The site on bacterial ureidoglycolate hydrolase posed a twofold chemical problem. Its strands presented backbone groups in need of hydrogen-bond partners, among leucines and isoleucines that favor shelter from water. All structures and binding effects described here came from calculation rather than experiment.

The target sequence was: MIKIKLLNKKEFEKYGTIIEPQDKNKIFDVICKEEEKVGWRIGYLVMSPQEVSTIEAHPNSQETFEPVKGTSVIIVAEPHKPQNIEAFLLDKPVCLKKGVWHGILVLSETAEIKITENFEVESIYYNLEKPLNIYIGILER

The starting minibinder, of 69 residues, was: MEEDRENAVKLSEEELRELIKQYKEGKLPGIFRWPDGREVKLSEVDEDELEELLENAENYEAILNLEEV

Here is the predicted structure of the unmutated complex.
Amino acid sequence: MIKIKLLNKKEFEKYGTIIEPQDKNKIFDVICKEEEKVGWRIGYLVMSPQEVSTIEAHPNSQETFEPVKGTSVIIVAEPHKPQNIEAFLLDKPVCLKKGVWHGILVLSETAEIKITENFEVESIYYNLEKPLNIYIGILER
Amino acid sequence: MEEDRENAVKLSEEELRELIKQYKEGKLPGIFRWPDGREVKLSEVDEDELEELLENAENYEAILNLEEV
């Protein structure tokens, strides 16, 4: 059982950056950047609820996940530990570090996520031993 | 904190009602960990138990988990 957590800097920083204001004195602040002179692309992901059986990583490129509509969860793991999965509610945009394993689960009828990444992306895949999905625990207060 | 309840995703009463509706309509596969600790599909819950949960939703909280299917 993996608890789905709110995004927070302490627990997410090993996977990437939460795209949000970091200096209250700046109207504009660069939160993430790619310093290599590469092209970029913007994709748009539309998903419905389904289990996750495979996660992917991009060894040579970063990737943003920017929620637009609906409710979704991002699952992540460190590059050398694809079996060590953590889960976060994707209620803020994030930028993943190169090589971070990731996947998306959807809780709403649909979810829409904007993705910015390098124009050319190399992908590697890891098959989970068993599929993962969202479960709801109901607890007394 | 020793437990991650403070960082856990919690559902409001309204969100829980909508989620239950989607599961009853067969739109979402899912398993609920019921207040008594049972892991159940909503299709397996007694209608009276479900109605009582919803009438007393303020006494419960719903937490999201990722689990193996």

Each design was compared with the template, the best sequence so far, and mutations always refer to the binder.

The first design combined E61Q and V69D. Glu61, in the binder's last strand, paired with the backbone of target Leu139, while the terminal Val69 lay against target Glu51 and Pro131 to Asn133. Predicted affinity decreased sharply, and no reliable complex emerged. A carboxylate near Glu51 may have been repelled, although either mutation could have been responsible.

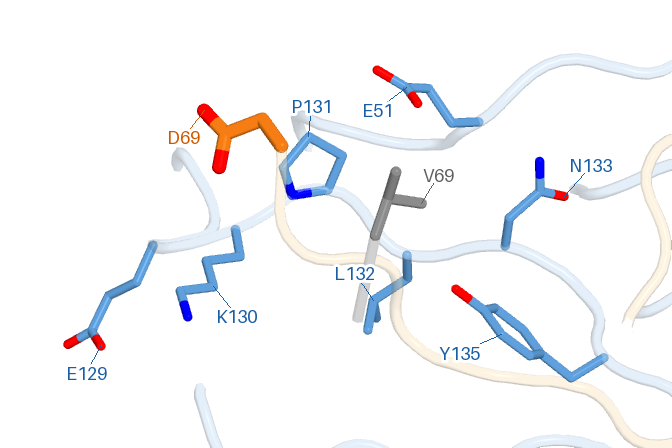
V69D is overlaid on the earlier pose near target Glu51 and Pro131, with the old side chain gray, the new one orange and target residues blue. These views use one predicted model apiece and draw its polar contacts as dashes; only those that persist from model to model count as bonds in the text.

A8L and L64D came next. Binder Ala8 grazed target Ile4 and Leu6, whereas Leu64 paired with the Ile4 backbone and packed against target Ile4 and Leu107. This design was predicted to bind far worse. Its placement was uncertain, but burying a charge among aliphatic groups was a plausible cost.

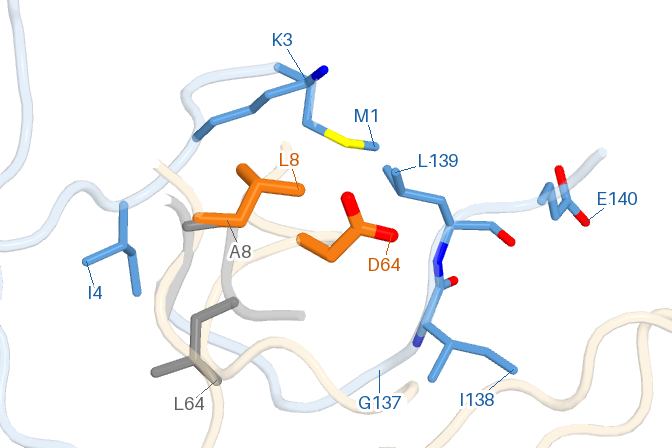
L64D and A8L are shown with target Lys3, Ile4 and Ile138.

L64N altered the same leucine, alongside Q22I in the first helix, where Gln22 brushed target Leu107 to Glu109. Predicted affinity fell steeply, again without a dependable pose. Since asparagine is neutral, lost hydrophobic packing offered an explanation common to both Leu64 replacements, though neither was tested alone.

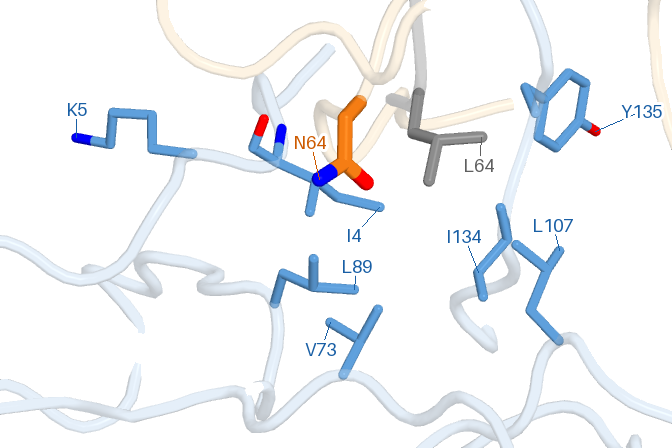
L64N is overlaid on the earlier pose beside target Ile4 and Leu107.

I31F and E68P changed two strand residues. Ile31 touched target Tyr135 and paired with target Ile136, and Glu68 rested on target Lys130. Predicted affinity was essentially unchanged, so the starting template remained. Phe31 kept the Tyr135 contact but lost the pairing, while Pro68 added target Leu132 and a backbone hydrogen bond to Tyr135. Gains and losses may have cancelled.

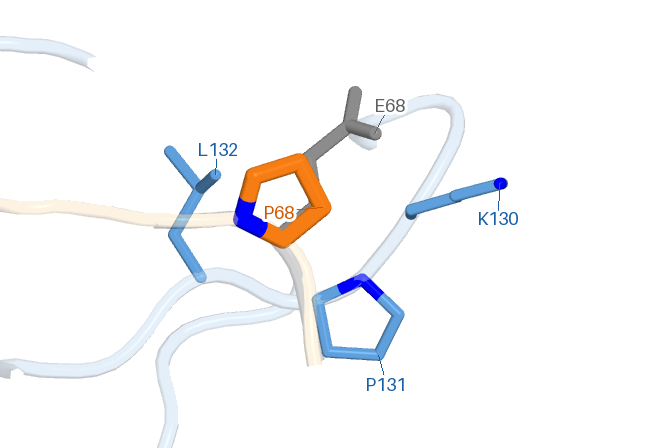
E68P is shown with target Lys130, Pro131 and Leu132.

N7G and N65G removed two amide side chains. Asn7 had hydrogen-bonded to target Leu6 and Glu11, and Asn65 had touched target Met1 while pairing with target Tyr135. Predicted affinity increased greatly, and this design became the template. Gly65 kept its pairing, Gly7 made only glancing contact, and binder Met1, Glu3 and Glu6 gained contacts with target Leu89, Leu6 and Lys3, respectively, the last a salt bridge. Some packing was lost elsewhere. Glycine may have relieved crowding at position 65 or let the binder's amino terminus resettle.

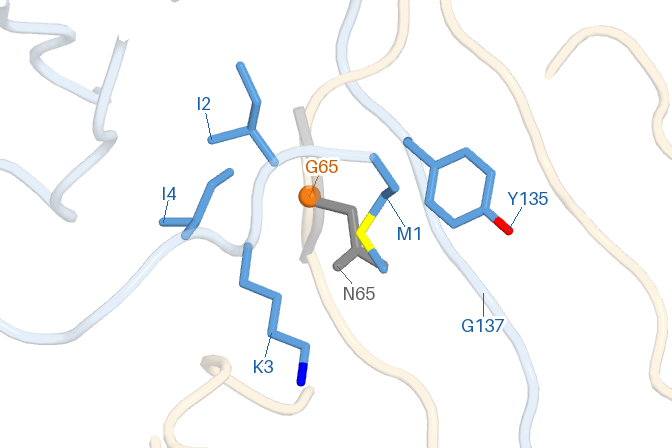
N65G is shown among target Met1, Lys3 and Tyr135.

E2S and R5Y replaced amino-terminal residues that had no lasting contact with the target. The result was a large decrease in predicted affinity. Tyr5 reached target Met1 and Leu139, but the recently gained packing on Leu89 and Leu6 and the Lys3 salt bridge disappeared, suggesting that the segment had been drawn out of position.

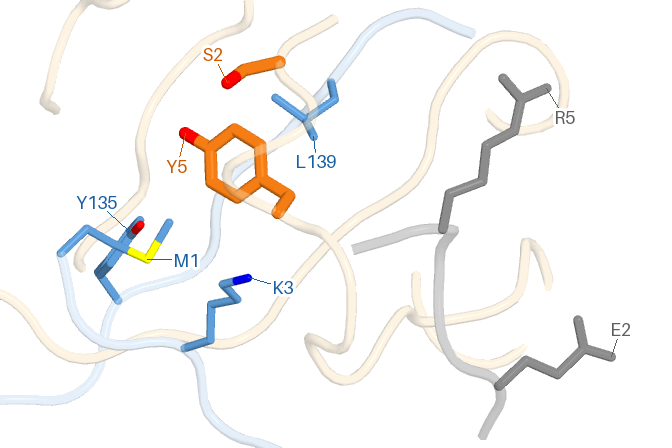
R5Y and E2S are shown near target Met1 and Leu139, with the old binder overlaid on the new pose.

Y60Q and L66Q both lay in the last strand. Tyr60 contacted target Ile138, Glu140 and Arg141, and Leu66 nestled among target Ile4, Ala87, Leu105 and Ile134. The design was predicted to bind much worse and could not be placed with confidence. Polar amides were probably poor substitutes on these largely nonpolar surfaces.

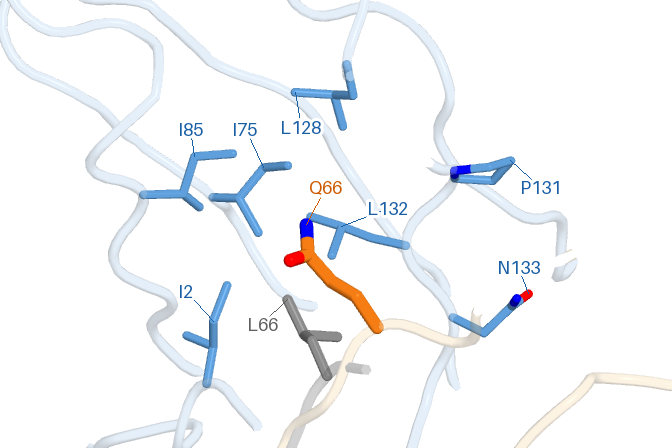
L66Q is overlaid on the earlier pose near target Ile2, Ile75 and Leu132.

L64V and L66Y shortened the side chain lying on target Ile4 and enlarged the one beside target Leu105 and Ile134. Predicted affinity dropped heavily, leaving no trustworthy structure. Shape may therefore have mattered as well as hydrophobicity, since valine has less reach than leucine and tyrosine needs more room.

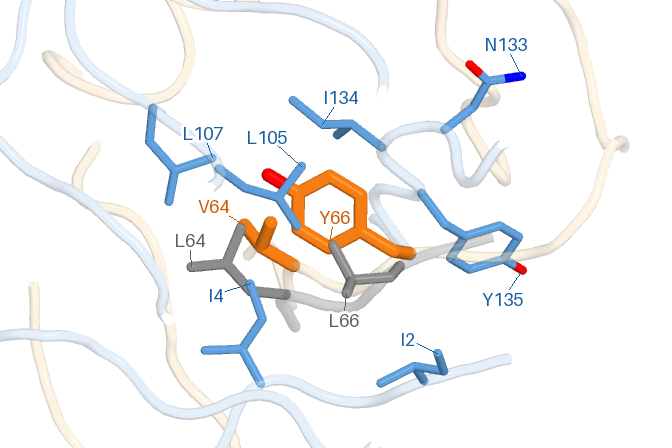
L66Y and L64V are shown with target Ile4, Leu105 and Ile134.

Y23F and E67F followed. Tyr23, in the first helix, touched target Pro49, while Glu67 hydrogen-bonded to target Met1 and Asn133 and lay against target Tyr135. Predicted binding stayed about level, and neither mutation was kept. Phe23 contacted target Ile134 instead, and Phe67 retained Asn133 and Tyr135 but released Met1. The hydroxyl and carboxylate appeared dispensable.

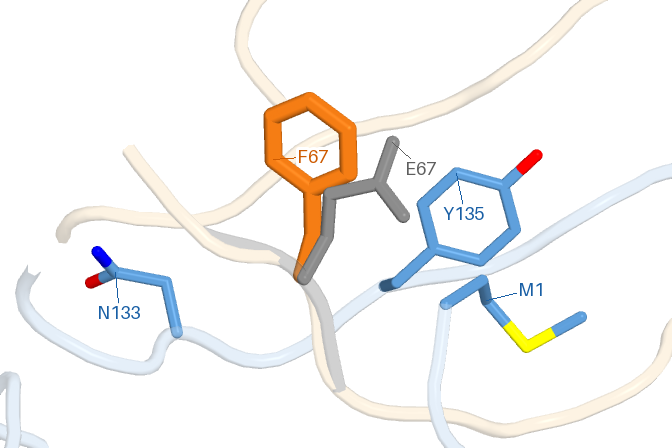
E67F is shown with target Met1, Asn133 and Tyr135.

A62E and G65S enlarged two small residues in the last strand. Ala62 skimmed target Ile136 to Ile138, and Gly65 paired with target Tyr135. Predicted affinity decreased markedly, and no pose was well defined. Even serine may have crowded position 65, or the glutamate may have been ill suited to its nonpolar neighbors.

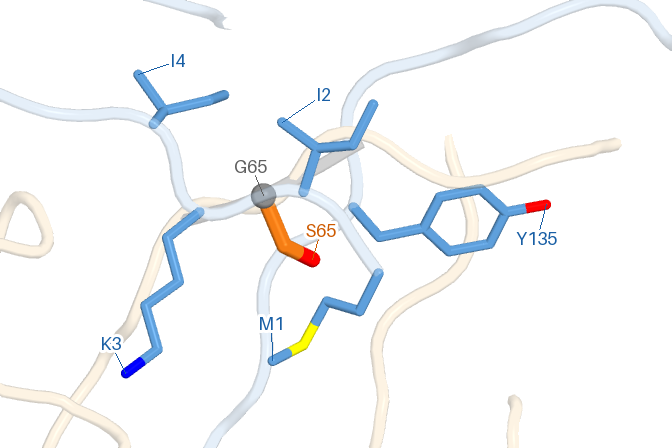
G65S is shown beside target Met1, Lys3 and Tyr135.

E61D shortened an acid that paired with target Leu139 and leaned on target Arg141, while E67V replaced the glutamate spanning target Met1 and Tyr135. The design was predicted to bind better and became the template. Asp61 formed a salt bridge with Arg141, and Val67 lost Met1 but kept its Tyr135 packing and backbone pairing. Both the charge pair and valine's preference for strands could have contributed.

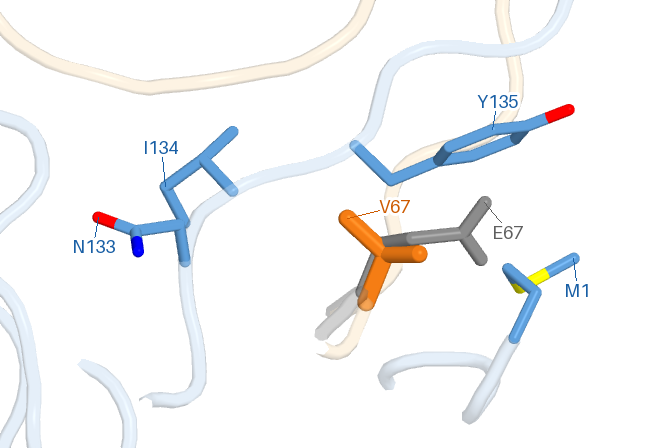
E67V is shown with target Met1, Asn133 and Tyr135.

In the design carrying A8S and I63L, the original alanine had touched target Lys3, and the isoleucine had paired with target Gly137 and packed against target Leu139. Predicted affinity decreased. The same contacts persisted and so did not explain the result, although leucine generally favors strands less than isoleucine does.

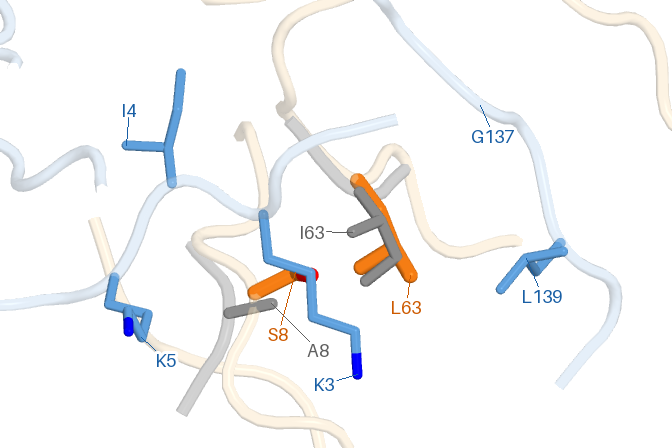
I63L and A8S are shown with target Lys3, Gly137 and Leu139.

D61E and G65S altered the aspartate bridging to target Arg141 and the glycine paired with target Tyr135. Much weaker binding was predicted. Glu61 lacked the salt bridge, Ser65 met target Met1, and binder Leu11 and Leu16 lost contact with target Ile136. Both Ser65 designs had now fared badly, consistent with limited room there, although neither isolated the serine.

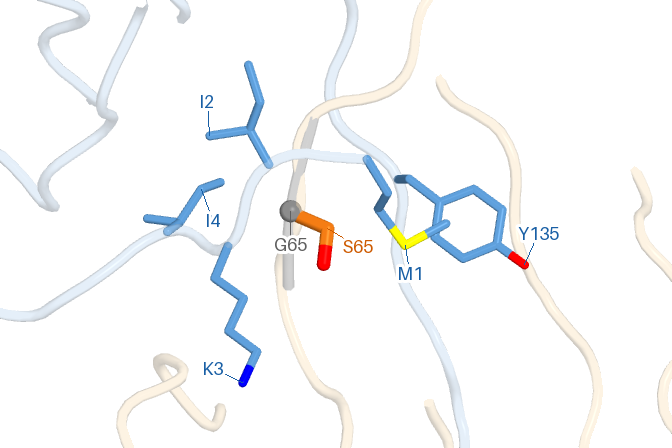
G65S is shown with target Met1, Ile2 and Tyr135.

G7N and V67E restored two starting residues, where Gly7 lightly touched target Ile4 to Leu6 and Val67 lay on target Tyr135. Predicted affinity fell substantially. Glu67 again reached target Met1, but Asn7 did not recover its hydrogen bonds, and binder Ile31 lost its pairing with target Ile134 and Ile136. The disturbance seemed to extend beyond the mutated strands.

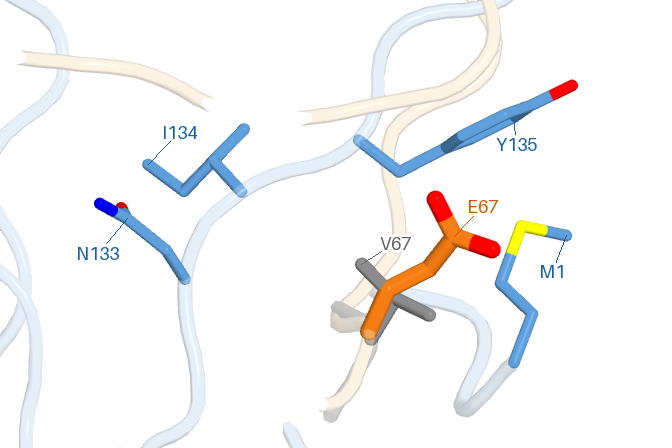
V67E is shown beside target Met1, Asn133 and Tyr135.

I20V and Q22L lay in the first helix, where Ile20 had no persistent target contact and Gln22 rested against target Glu109. Predicted affinity increased, and both mutations entered the template. Val20 stayed clear of the target, whereas Leu22 covered target Ser108 as well as Glu109. That broader packing was the likelier cause, though an indirect effect of Val20 remained possible.

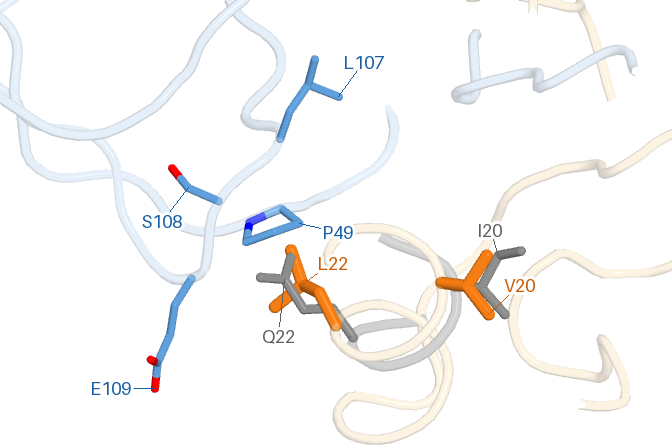
Q22L and I20V are shown with target Leu107, Ser108 and Glu109.

W34F and A62Y changed two strand residues that each made only marginal contact with target Ile138. This design was predicted to bind worse. Phe34 remained peripheral, while Tyr62 packed against Ile138. The added contact did not account for the decrease, which may have reflected altered packing within the binder.

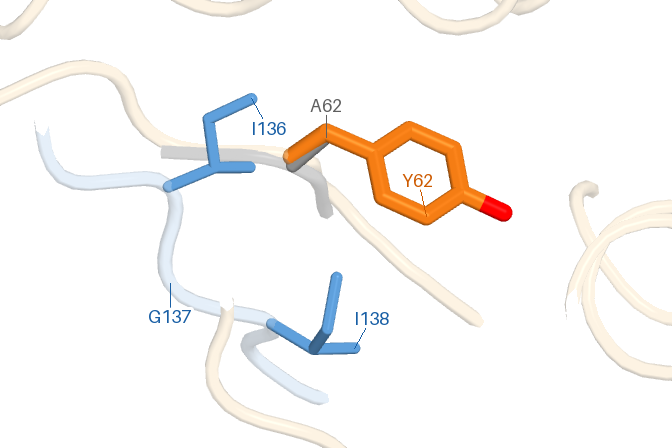
A62Y is shown with target Ile136, Gly137 and Ile138.

The best design carried N7G, I20V, Q22L, E61D, N65G and E67V, and was predicted to bind far better than the starting minibinder, with a confidently modelled interface. Its sequence was: MEEDREGAVKLSEEELRELVKLYKEGKLPGIFRWPDGREVKLSEVDEDELEELLENAENYDAILGLVEV

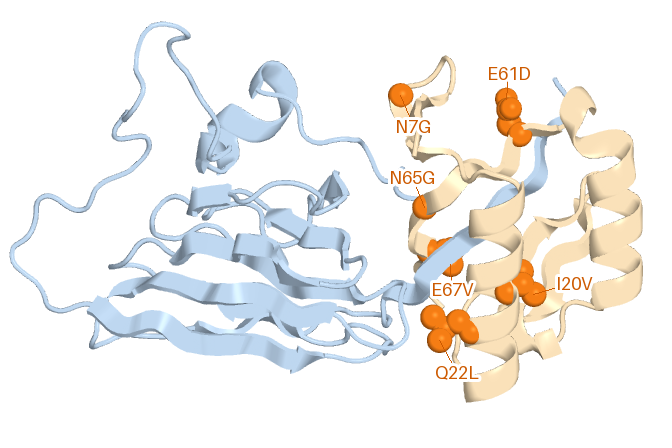
The final complex is shown with the target pale blue, the binder pale orange and the mutated side chains as orange spheres.

Overall, the predictions favored a binder that paired backbones with the target through Val9, Ile31, Arg33 and the strand from Asp61 to Val67, while Leu19, Phe32 and Tyr60 covered target Ile136 or Ile138. Within the limits of mutations made in pairs, they favored leucines at binder positions 64 and 66 against the hydrophobic patch around target Ile4, glycines at 7 and 65, and β-branched residues at 63 and 67. Aspartate at 61 suited target Arg141, and leucine at 22 suited target Ser108 and Glu109. The predictions disfavored designs that put polar or differently shaped residues at 64 and 66, added bulk at 62 or 65, placed an acid at 69, or disturbed the binder's amino-terminal contacts.